Biochemist: Which surface of the target does the binder cover?

Structural biologist: The target is an N-acetyltransferase from Coprobacillaceae. The binder, a minibinder of 64 residues, lies across its N-terminal strand, the neighboring strands and loops, and the ends of nearby helices. That surface mixes tyrosine rings, charged side chains and accessible backbone.

Biochemist: The target sequence is: MQLKYVNRQVRKEIQAIYEASFPENERVSFSHLLKQARHRNAYFYYALHHHKKVGLIYLIEYQDIVFIFYLAIKEEYRGRGLGSQILKTVLNHYPYHRIILNIEAGDDEEQVKRRDFYLKNGFELADYQTIENKVIYQMLYFQGYVSKKEYFEMVIDYFGQDVFNQYYVTGEDEDE

The starting binder is: MSEALRDRLRNMPNSNSPASRAVKAALYAGEDYEEDGRDFTLEDFAEAYLRALEDGSGRFRRRR

A model of the two together, with the target as the first chain:
Amino acid sequence: MQLKYVNRQVRKEIQAIYEASFPENERVSFSHLLKQARHRNAYFYYALHHHKKVGLIYLIEYQDIVFIFYLAIKEEYRGRGLGSQILKTVLNHYPYHRIILNIEAGDDEEQVKRRDFYLKNGFELADYQTIENKVIYQMLYFQGYVSKKEYFEMVIDYFGQDVFNQYYVTGEDEDE
Amino acid sequence: MSEALRDRLRNMPNSNSPASRAVKAALYAGEDYEEDGRDFTLEDFAEAYLRALEDGSGRFRRRR
Repeated sequence: MQLKYVNRQVRKEIQAIYEASFPENERVSFSHLLKQARHRNAYFYYALHHHKKVGLIYLIEYQDIVFIFYLAIKEEYRGRGLGSQILKTVLNHYPYHRIILNIEAGDDEEQVKRRDFYLKNGFELADYQTIENKVIYQMLYFQGYVSKKEYFEMVIDYFGQDVFNQYYVTGEDEDE
Repeated sequence: MSEALRDRLRNMPNSNSPASRAVKAALYAGEDYEEDGRDFTLEDFAEAYLRALEDGSGRFRRRR
């Protein structure tokens, strides 16, 4: 398993994986993802396995926090442990960071499988959910708890205050 | 600069530091060289790395 930066040569292929893997309401503009990864505290990788582009992972760094913003395996390569291999590679990159991610909250089969995948890989459920673009997300963490306040600070740092205000529900109006 | 060395640099433990961001910036410069059909040497990497450190932190936009 080899992780490489998403560049212009692979852009179209990786964008296709991205759009096939995430619904429009969870997507940010692909050009914004690339710009942040090249110039700021983000890393956008694609995964090579036996010379095939099998997936992608997007990381946002903030202080000692790493947020796994996107992780996807192409459908034809799922169920082969490749997601765990990508995740373990990334966790080894950050031995001294607190690592977080969120997943859509709920109990349908796919939501439970996704949750169980991260629990199996050493993540723990946080005691809070967030509402982002009208979707309820469950927070998970690895190597240290991250509060909702810290998560929101990271989001503001990455997206800016205006995007945060538009799409994120604060605890003063809703559940934390 | 070999692909094996680039892979080692990409897979080293990351930190939220100017040095880690400078390594990333230098590796991206190498990809720009390859897209232009140019060799990317260790000297080119070192120059790109040092330039990224002189430009400050990973928060600053590079000049275009």

What kind of evidence do we have?

Structural biologist: Every structure and outcome here is a computed prediction, with no experimental check.

Biochemist: Trial 1 makes K24Y and Y28K in the binder's second helix. What happens?

Structural biologist: The pair is predicted to be harmful, so the starting design stays. Binder K24 lies against target Y5 and Y43 and hydrogen bonds to the backbone of A37, R40 and A42, while binder Y28 rests on target Y5 and R38. The variant cannot be placed reliably. Tyrosine probably cannot mimic an ammonium group among backbone carbonyls, and K28 may repel target R38, but either substitution could be responsible.

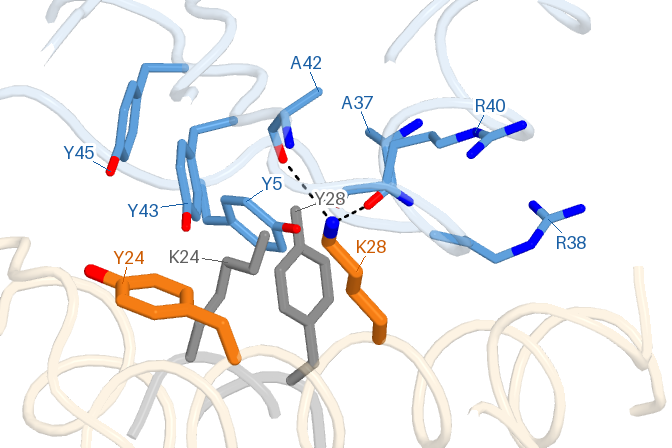
K24Y and Y28K near target Y5, A37, R38 and Y43, with old side chains gray, new ones orange and target residues blue. In every panel, a dashed line is a polar contact in that particular model; the discussion ignores those that don't recur across predictions.

Biochemist: Trial 2 is N14K, in the loop after the binder's first helix. How does it fare?

Structural biologist: This variant is predicted to bind much more tightly and becomes the best design so far. Binder N14 touches and hydrogen bonds to target Y94. K14 gives up that bond, keeps the backbone bond to target H93, and lies against Y43, H93 and Y94. Lysine's long hydrocarbon stretch plausibly suits this aromatic cluster. Elsewhere, binder Y28 reaches target A37, and binder E31 leaves target N7.

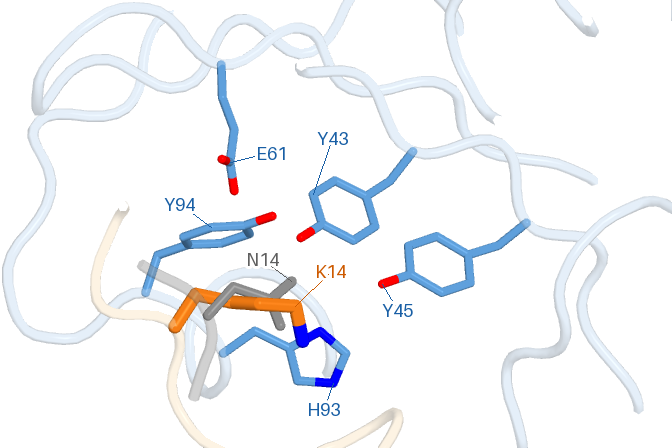
N14K with target Y43, H93 and Y94.

Biochemist: What about trial 3, with R21Y and E35Y in the second helix?

Structural biologist: Together they are predicted to be helpful, and both carry forward. Binder R21 has no stable partner at this stage, whereas Y21 meets target N41 and hydrogen bonds to E61. Binder E35 has a salt bridge and a backbone hydrogen bond with target R8; Y35 trades these for packing against R8 and Q9. Binder E31 also regains target N7. The broader ring surfaces may outweigh the lost charge pair, though neither substitution can take the credit alone.

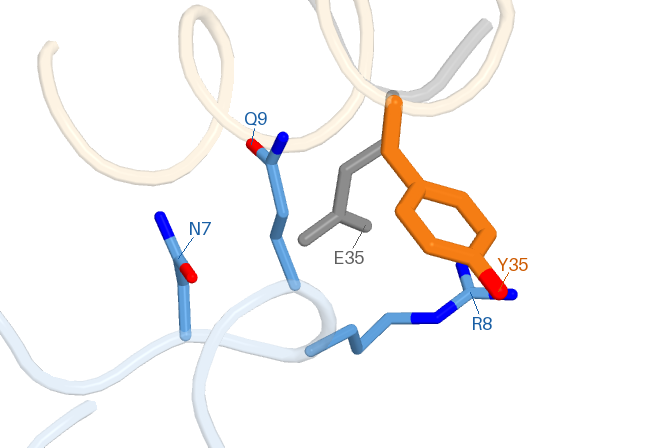
E35Y with target N7, R8 and Q9.

Biochemist: Trial 4 makes N11V in the loop after the first helix. What is the result?

Structural biologist: Binding is predicted to be much weaker, and the substitution is not kept. Binder N11 hydrogen bonds to target H93, while V11 only grazes it. Valine has no polar group to offer, and in this pose nothing seems to compensate.

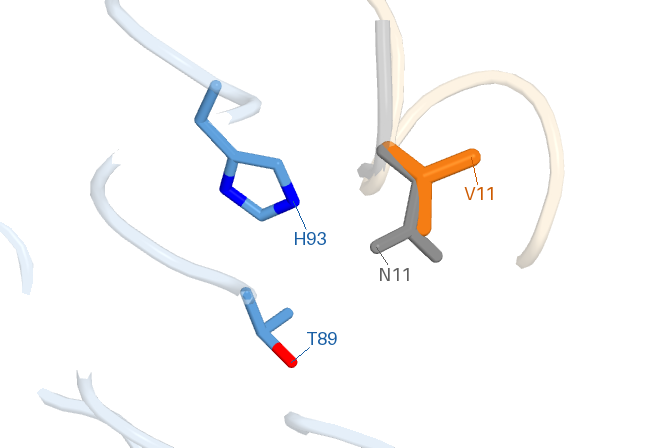
N11V with target T89 and H93.

Biochemist: And D7R with R10W, on the first helix, in trial 5?

Structural biologist: That combination is predicted to be very harmful and is dropped. Binder D7 brushes target Q2, and binder R10 lies along target K4 and Y5, close to K4's like charge. The variant has no dependable pose. Arginine at 7 might add repulsion from K4, or tryptophan might be too bulky beside the strand.

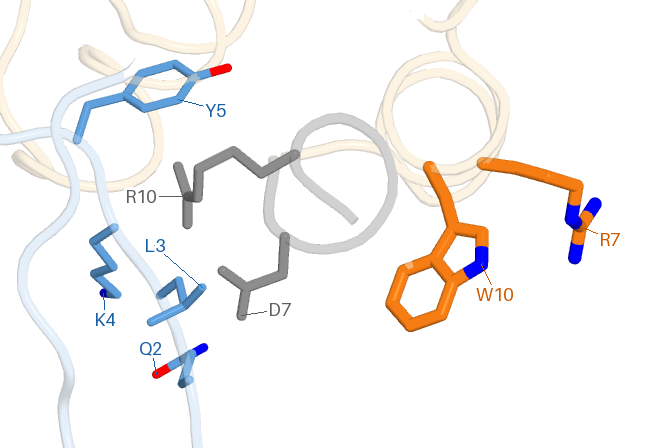
D7R and R10W, with the variant laid onto the earlier pose, by target Q2, L3, K4 and Y5.

Biochemist: Trial 6 combines N11V with Y21L. How does that come out?

Structural biologist: The pair is predicted to bind more tightly, making this the best design so far. The pose shifts. Binder position 21 leaves target N41 and E61, and its leucine settles against Y43. Binder position 11 gives up the bond to target H93, and its valine rests against Q2 and K4. Binder D7 replaces E3 in the salt bridge to target K4, while binder R10 moves away from K4, makes a backbone-to-backbone bond with Y5 and touches N7.

Since N11V alone is predicted to hurt, Y21L makes the difference in that background, perhaps by allowing a pose where valine has partners. We cannot tell what Y21L does without V11.

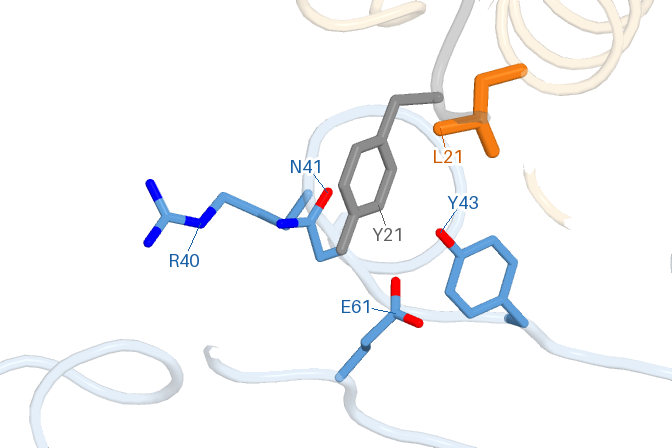
Y21L with target R40, N41, Y43 and E61.

Biochemist: Trial 7 puts A29N into the second helix. What follows?

Structural biologist: It is predicted to be strongly harmful and is set aside. Binder A29 makes only glancing contact with target R38, yet the variant has no trustworthy placement. Asparagine is larger and less suited to a helix, so crowding or a disturbed helix could be the cause.

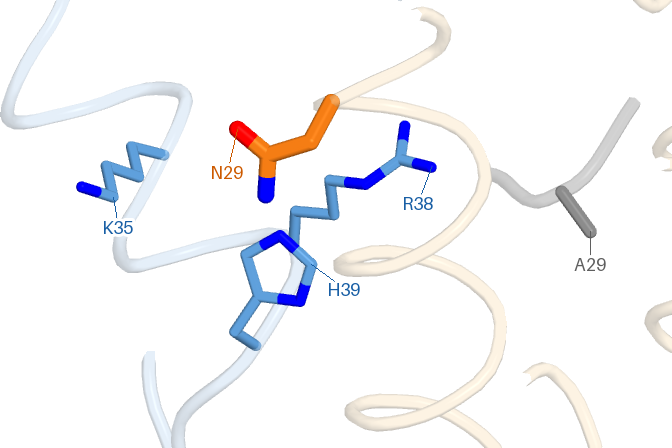
A29N, with the variant laid onto the earlier pose, near target K35, R38 and H39.

Biochemist: Trial 8 has R6L in the first helix and V23T in the second. What do they do?

Structural biologist: Much weaker binding is predicted, so neither is kept. Binder R6 and V23 have no consistent target contact, and the variant's pose is uncertain. The interface does not explain this; an effect on the binder's own fold is possible.

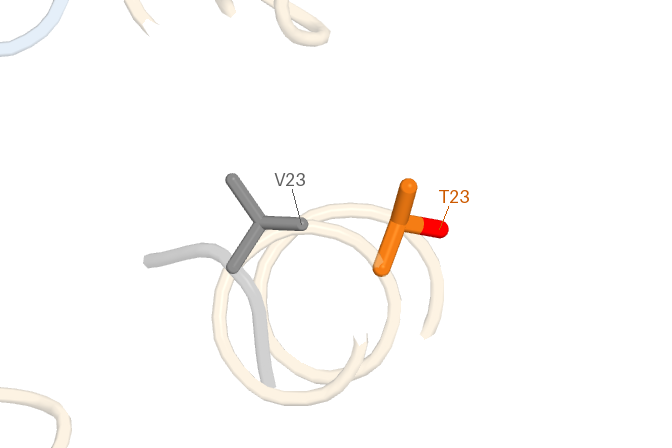
V23T, with the variant laid onto the earlier pose and no target residue close enough to draw.

Biochemist: What does trial 9 show for Y49F, in the third helix?

Structural biologist: Removing that hydroxyl is predicted to be very harmful, and tyrosine stays. Binder Y49 has no lasting contact with the target, but the variant cannot be positioned reliably. The hydroxyl might matter within the binder, which is only a guess.

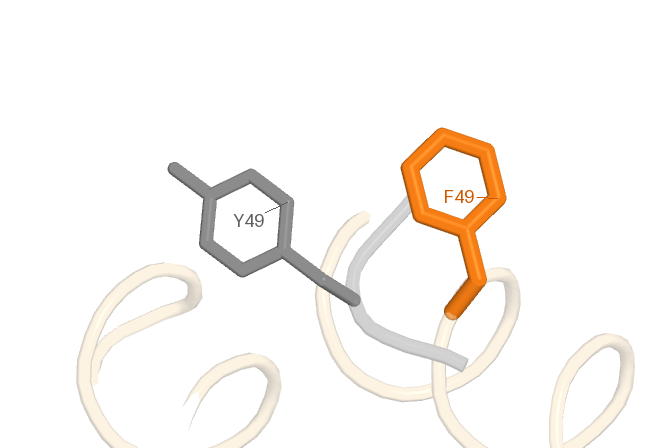
Y49F, with the variant laid onto the earlier pose and no target residue within drawing range.

Biochemist: Trial 10 pairs S20A and A29V in the second helix. What is the prediction?

Structural biologist: This design is predicted to bind far more weakly and is discarded. Binder S20 has no regular target partner, A29 skims target R38, and no convincing pose emerges for the variant. Both replacements of A29 are larger and less helix-friendly than alanine, which suggests a shared cause, although S20A may contribute here.

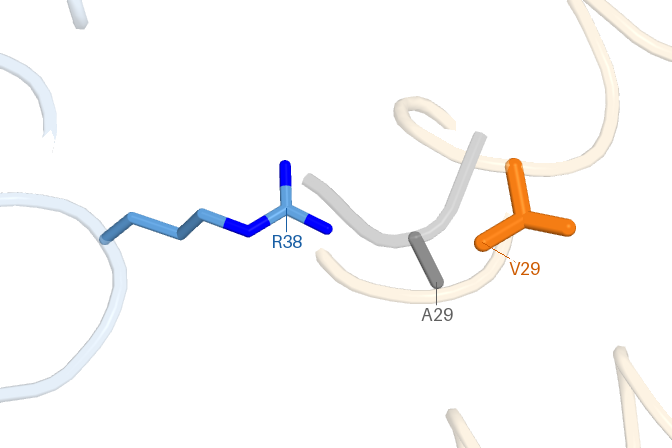
A29V, with the variant laid onto the earlier pose, beside target R38.

Biochemist: In trial 11, R6L comes with F60Y, in the binder's tail. What happens?

Structural biologist: The pair is predicted to be harmless, with no real gain, so the best design so far stands. Neither position holds a target contact before or after, though binder L27 picks up target Y5. R6L can evidently be tolerated in some combinations.

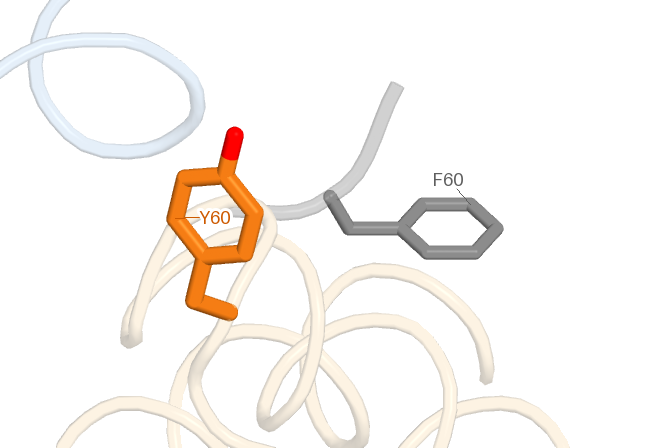
F60Y, with the old binder laid onto the new pose and no target residue close enough to draw.

Biochemist: And F60Y by itself, in trial 12?

Structural biologist: Predicted binding is essentially unchanged, and it is not adopted. Neither ring at binder position 60 engages the target consistently, so the added hydroxyl seems to have nothing to do.

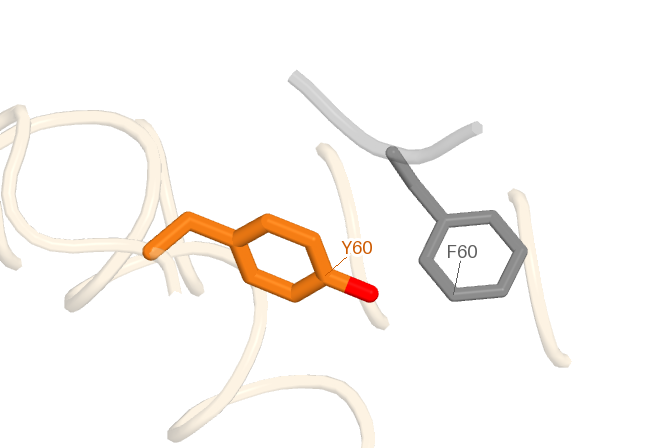
F60Y alone, with the old binder laid onto the new pose and no target residue in drawing range.

Biochemist: Trial 13 brings R6L and S20A together. How do they fare?

Structural biologist: They are predicted to be severely harmful and are left behind. Neither original binder residue has a stable target partner, yet the variant lacks a credible pose. The contacts offer no explanation.

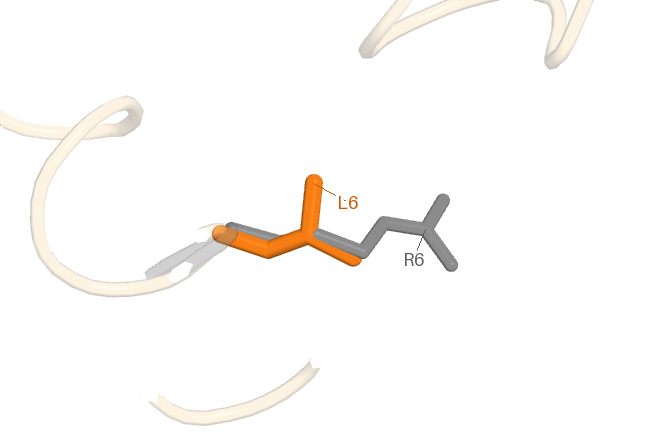
R6L, with no target residue near enough to draw.

Biochemist: Trial 14 makes L9F in the first helix and M12K in the following loop. What results?

Structural biologist: The variant is predicted to bind much more weakly, so both are rejected. Binder L9 just reaches target Y5. Binder M12 nestles among target L3, Y45 and H93, and its backbone bonds to that of L3. The variant's placement is unreliable. A charge in that largely hydrophobic niche is a likely cost, but the larger F9 could also interfere.

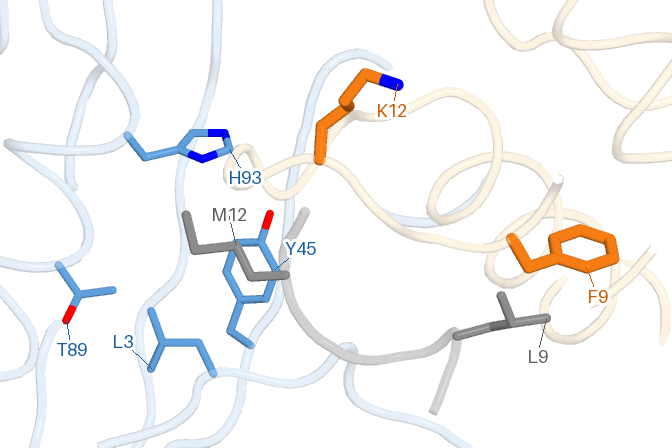
L9F and M12K, with the variant laid onto the earlier pose, near target L3, Y45, T89 and H93.

Biochemist: What about S20A with F60Y, in trial 15?

Structural biologist: These are predicted to be harmless, without displacing the best design so far. Neither binder position has a persistent target contact before or after. So S20A and R6L are each tolerated alongside F60Y but not with each other, for reasons the interface does not reveal.

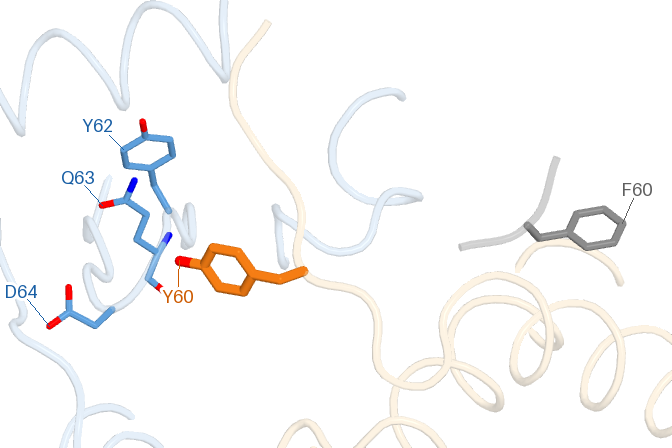
F60Y, with the old binder laid onto the new pose, near target Y62, Q63 and D64.

Biochemist: Trial 16 tries K24R and F60M. What is the outcome?

Structural biologist: The predicted effect is neutral, and neither carries forward. Binder R24 does what K24 does, lying against target Y5 and Y43 and hydrogen bonding to the backbone of A37 and A42. Position 60 still has no firm partner. A long side chain with a positive, hydrogen-donating tip appears to be what suits position 24.

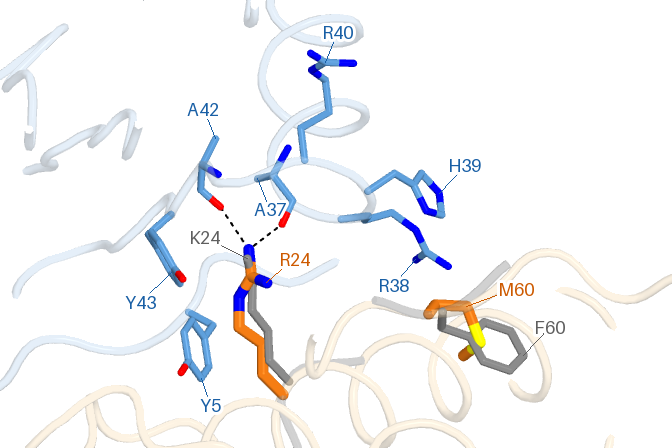
K24R and F60M, with target Y5, A37, A42 and Y43 among the residues drawn.

Biochemist: Trial 17 is R10N with Y28Q. How does it compare?

Structural biologist: It is predicted to bind about as tightly, so the best design so far remains. Binder N10 loses R10's contact with target N7, but touches Y5 and still bonds to its backbone. Binder Q28 stays against target R38, with a hydrogen bond to the A37 backbone replacing Y28's backbone bond to R38. Binder D7 gains a backbone bond to target K4, M12 reaches target V90, and V11 leaves K4. These exchanges seem to balance.

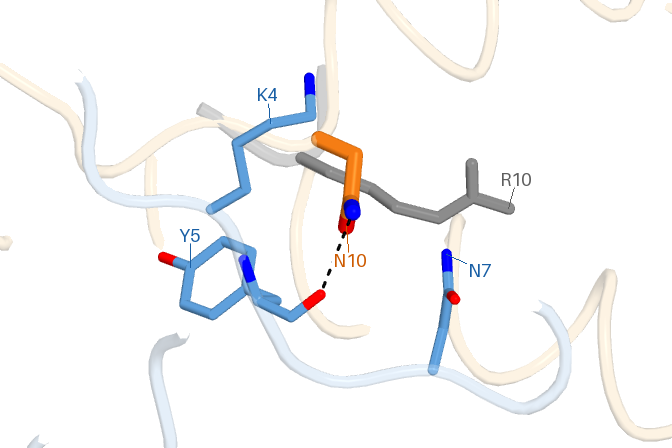
R10N with target K4, Y5 and N7.

Biochemist: Trial 18 makes D7V and R10K in the first helix. What do they give?

Structural biologist: They are predicted to be very harmful and are not kept. Binder D7 forms the salt bridge with target K4, and binder R10 contacts target Y5 and N7. The variant has no well-supported pose. Since position 10 can accept asparagine, losing the aspartate is the likelier cause, though it is never changed alone.

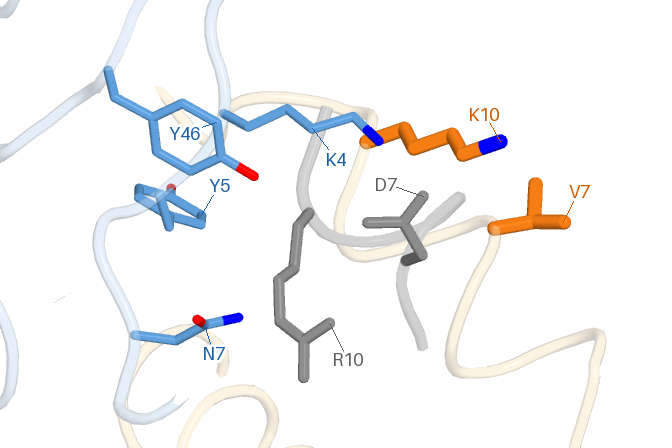
D7V and R10K with target K4, Y5, N7 and Y46.

Biochemist: Which design is best overall?

Structural biologist: The one from trial 6, which differs from the start by N11V, N14K, R21L and E35Y. It is predicted to bind much more tightly, with a confidently modelled interface. Its sequence is: MSEALRDRLRVMPKSNSPASLAVKAALYAGEDYEYDGRDFTLEDFAEAYLRALEDGSGRFRRRR

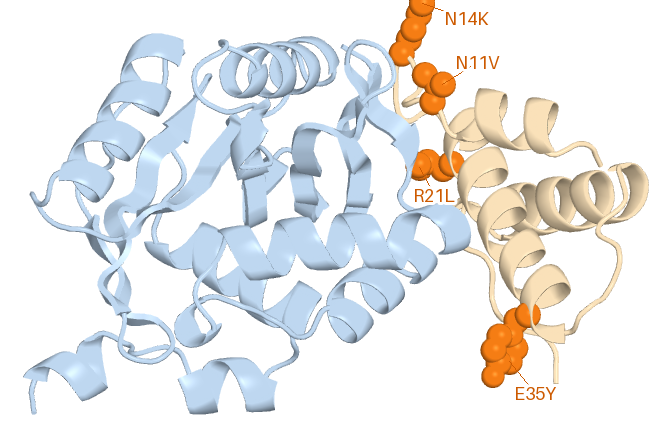
The final complex, with the target pale blue, the binder pale orange and side chains that differ from the start as orange spheres.

Biochemist: So what does this target want from a binder?

Structural biologist: Along the target's first strand, the predictions favor an acidic binder residue at 7 facing K4, backbone bonds from positions 10 and 12, and hydrophobic M12 among L3, Y45 and H93. They favor valine at 11 together with leucine at 21, which meets target Y43. Lysine is preferred at 14, although in the final pose it keeps only a backbone bond to H93, and binder N16 covers target Y43, H93 and Y94.

On the second helix, they favor lysine or arginine at 24, against target Y5 and Y43 and bonding to nearby backbone. Tyrosine or glutamine at 28 and acidic D32 meet target R38, binder E31 meets target N7 and R8, and binder R59 rests against target R40. Y35 comes from a helpful pair but has no steady contact in the final pose.

The predictions argue against enlarging binder A29, removing Y49's hydroxyl, and using V11 alongside Y21. Less certainly, because these substitutions come in pairs, they disfavor losing the acid at 7, putting a charge at 12 or a ring at 24, and combining R6L with S20A or V23T.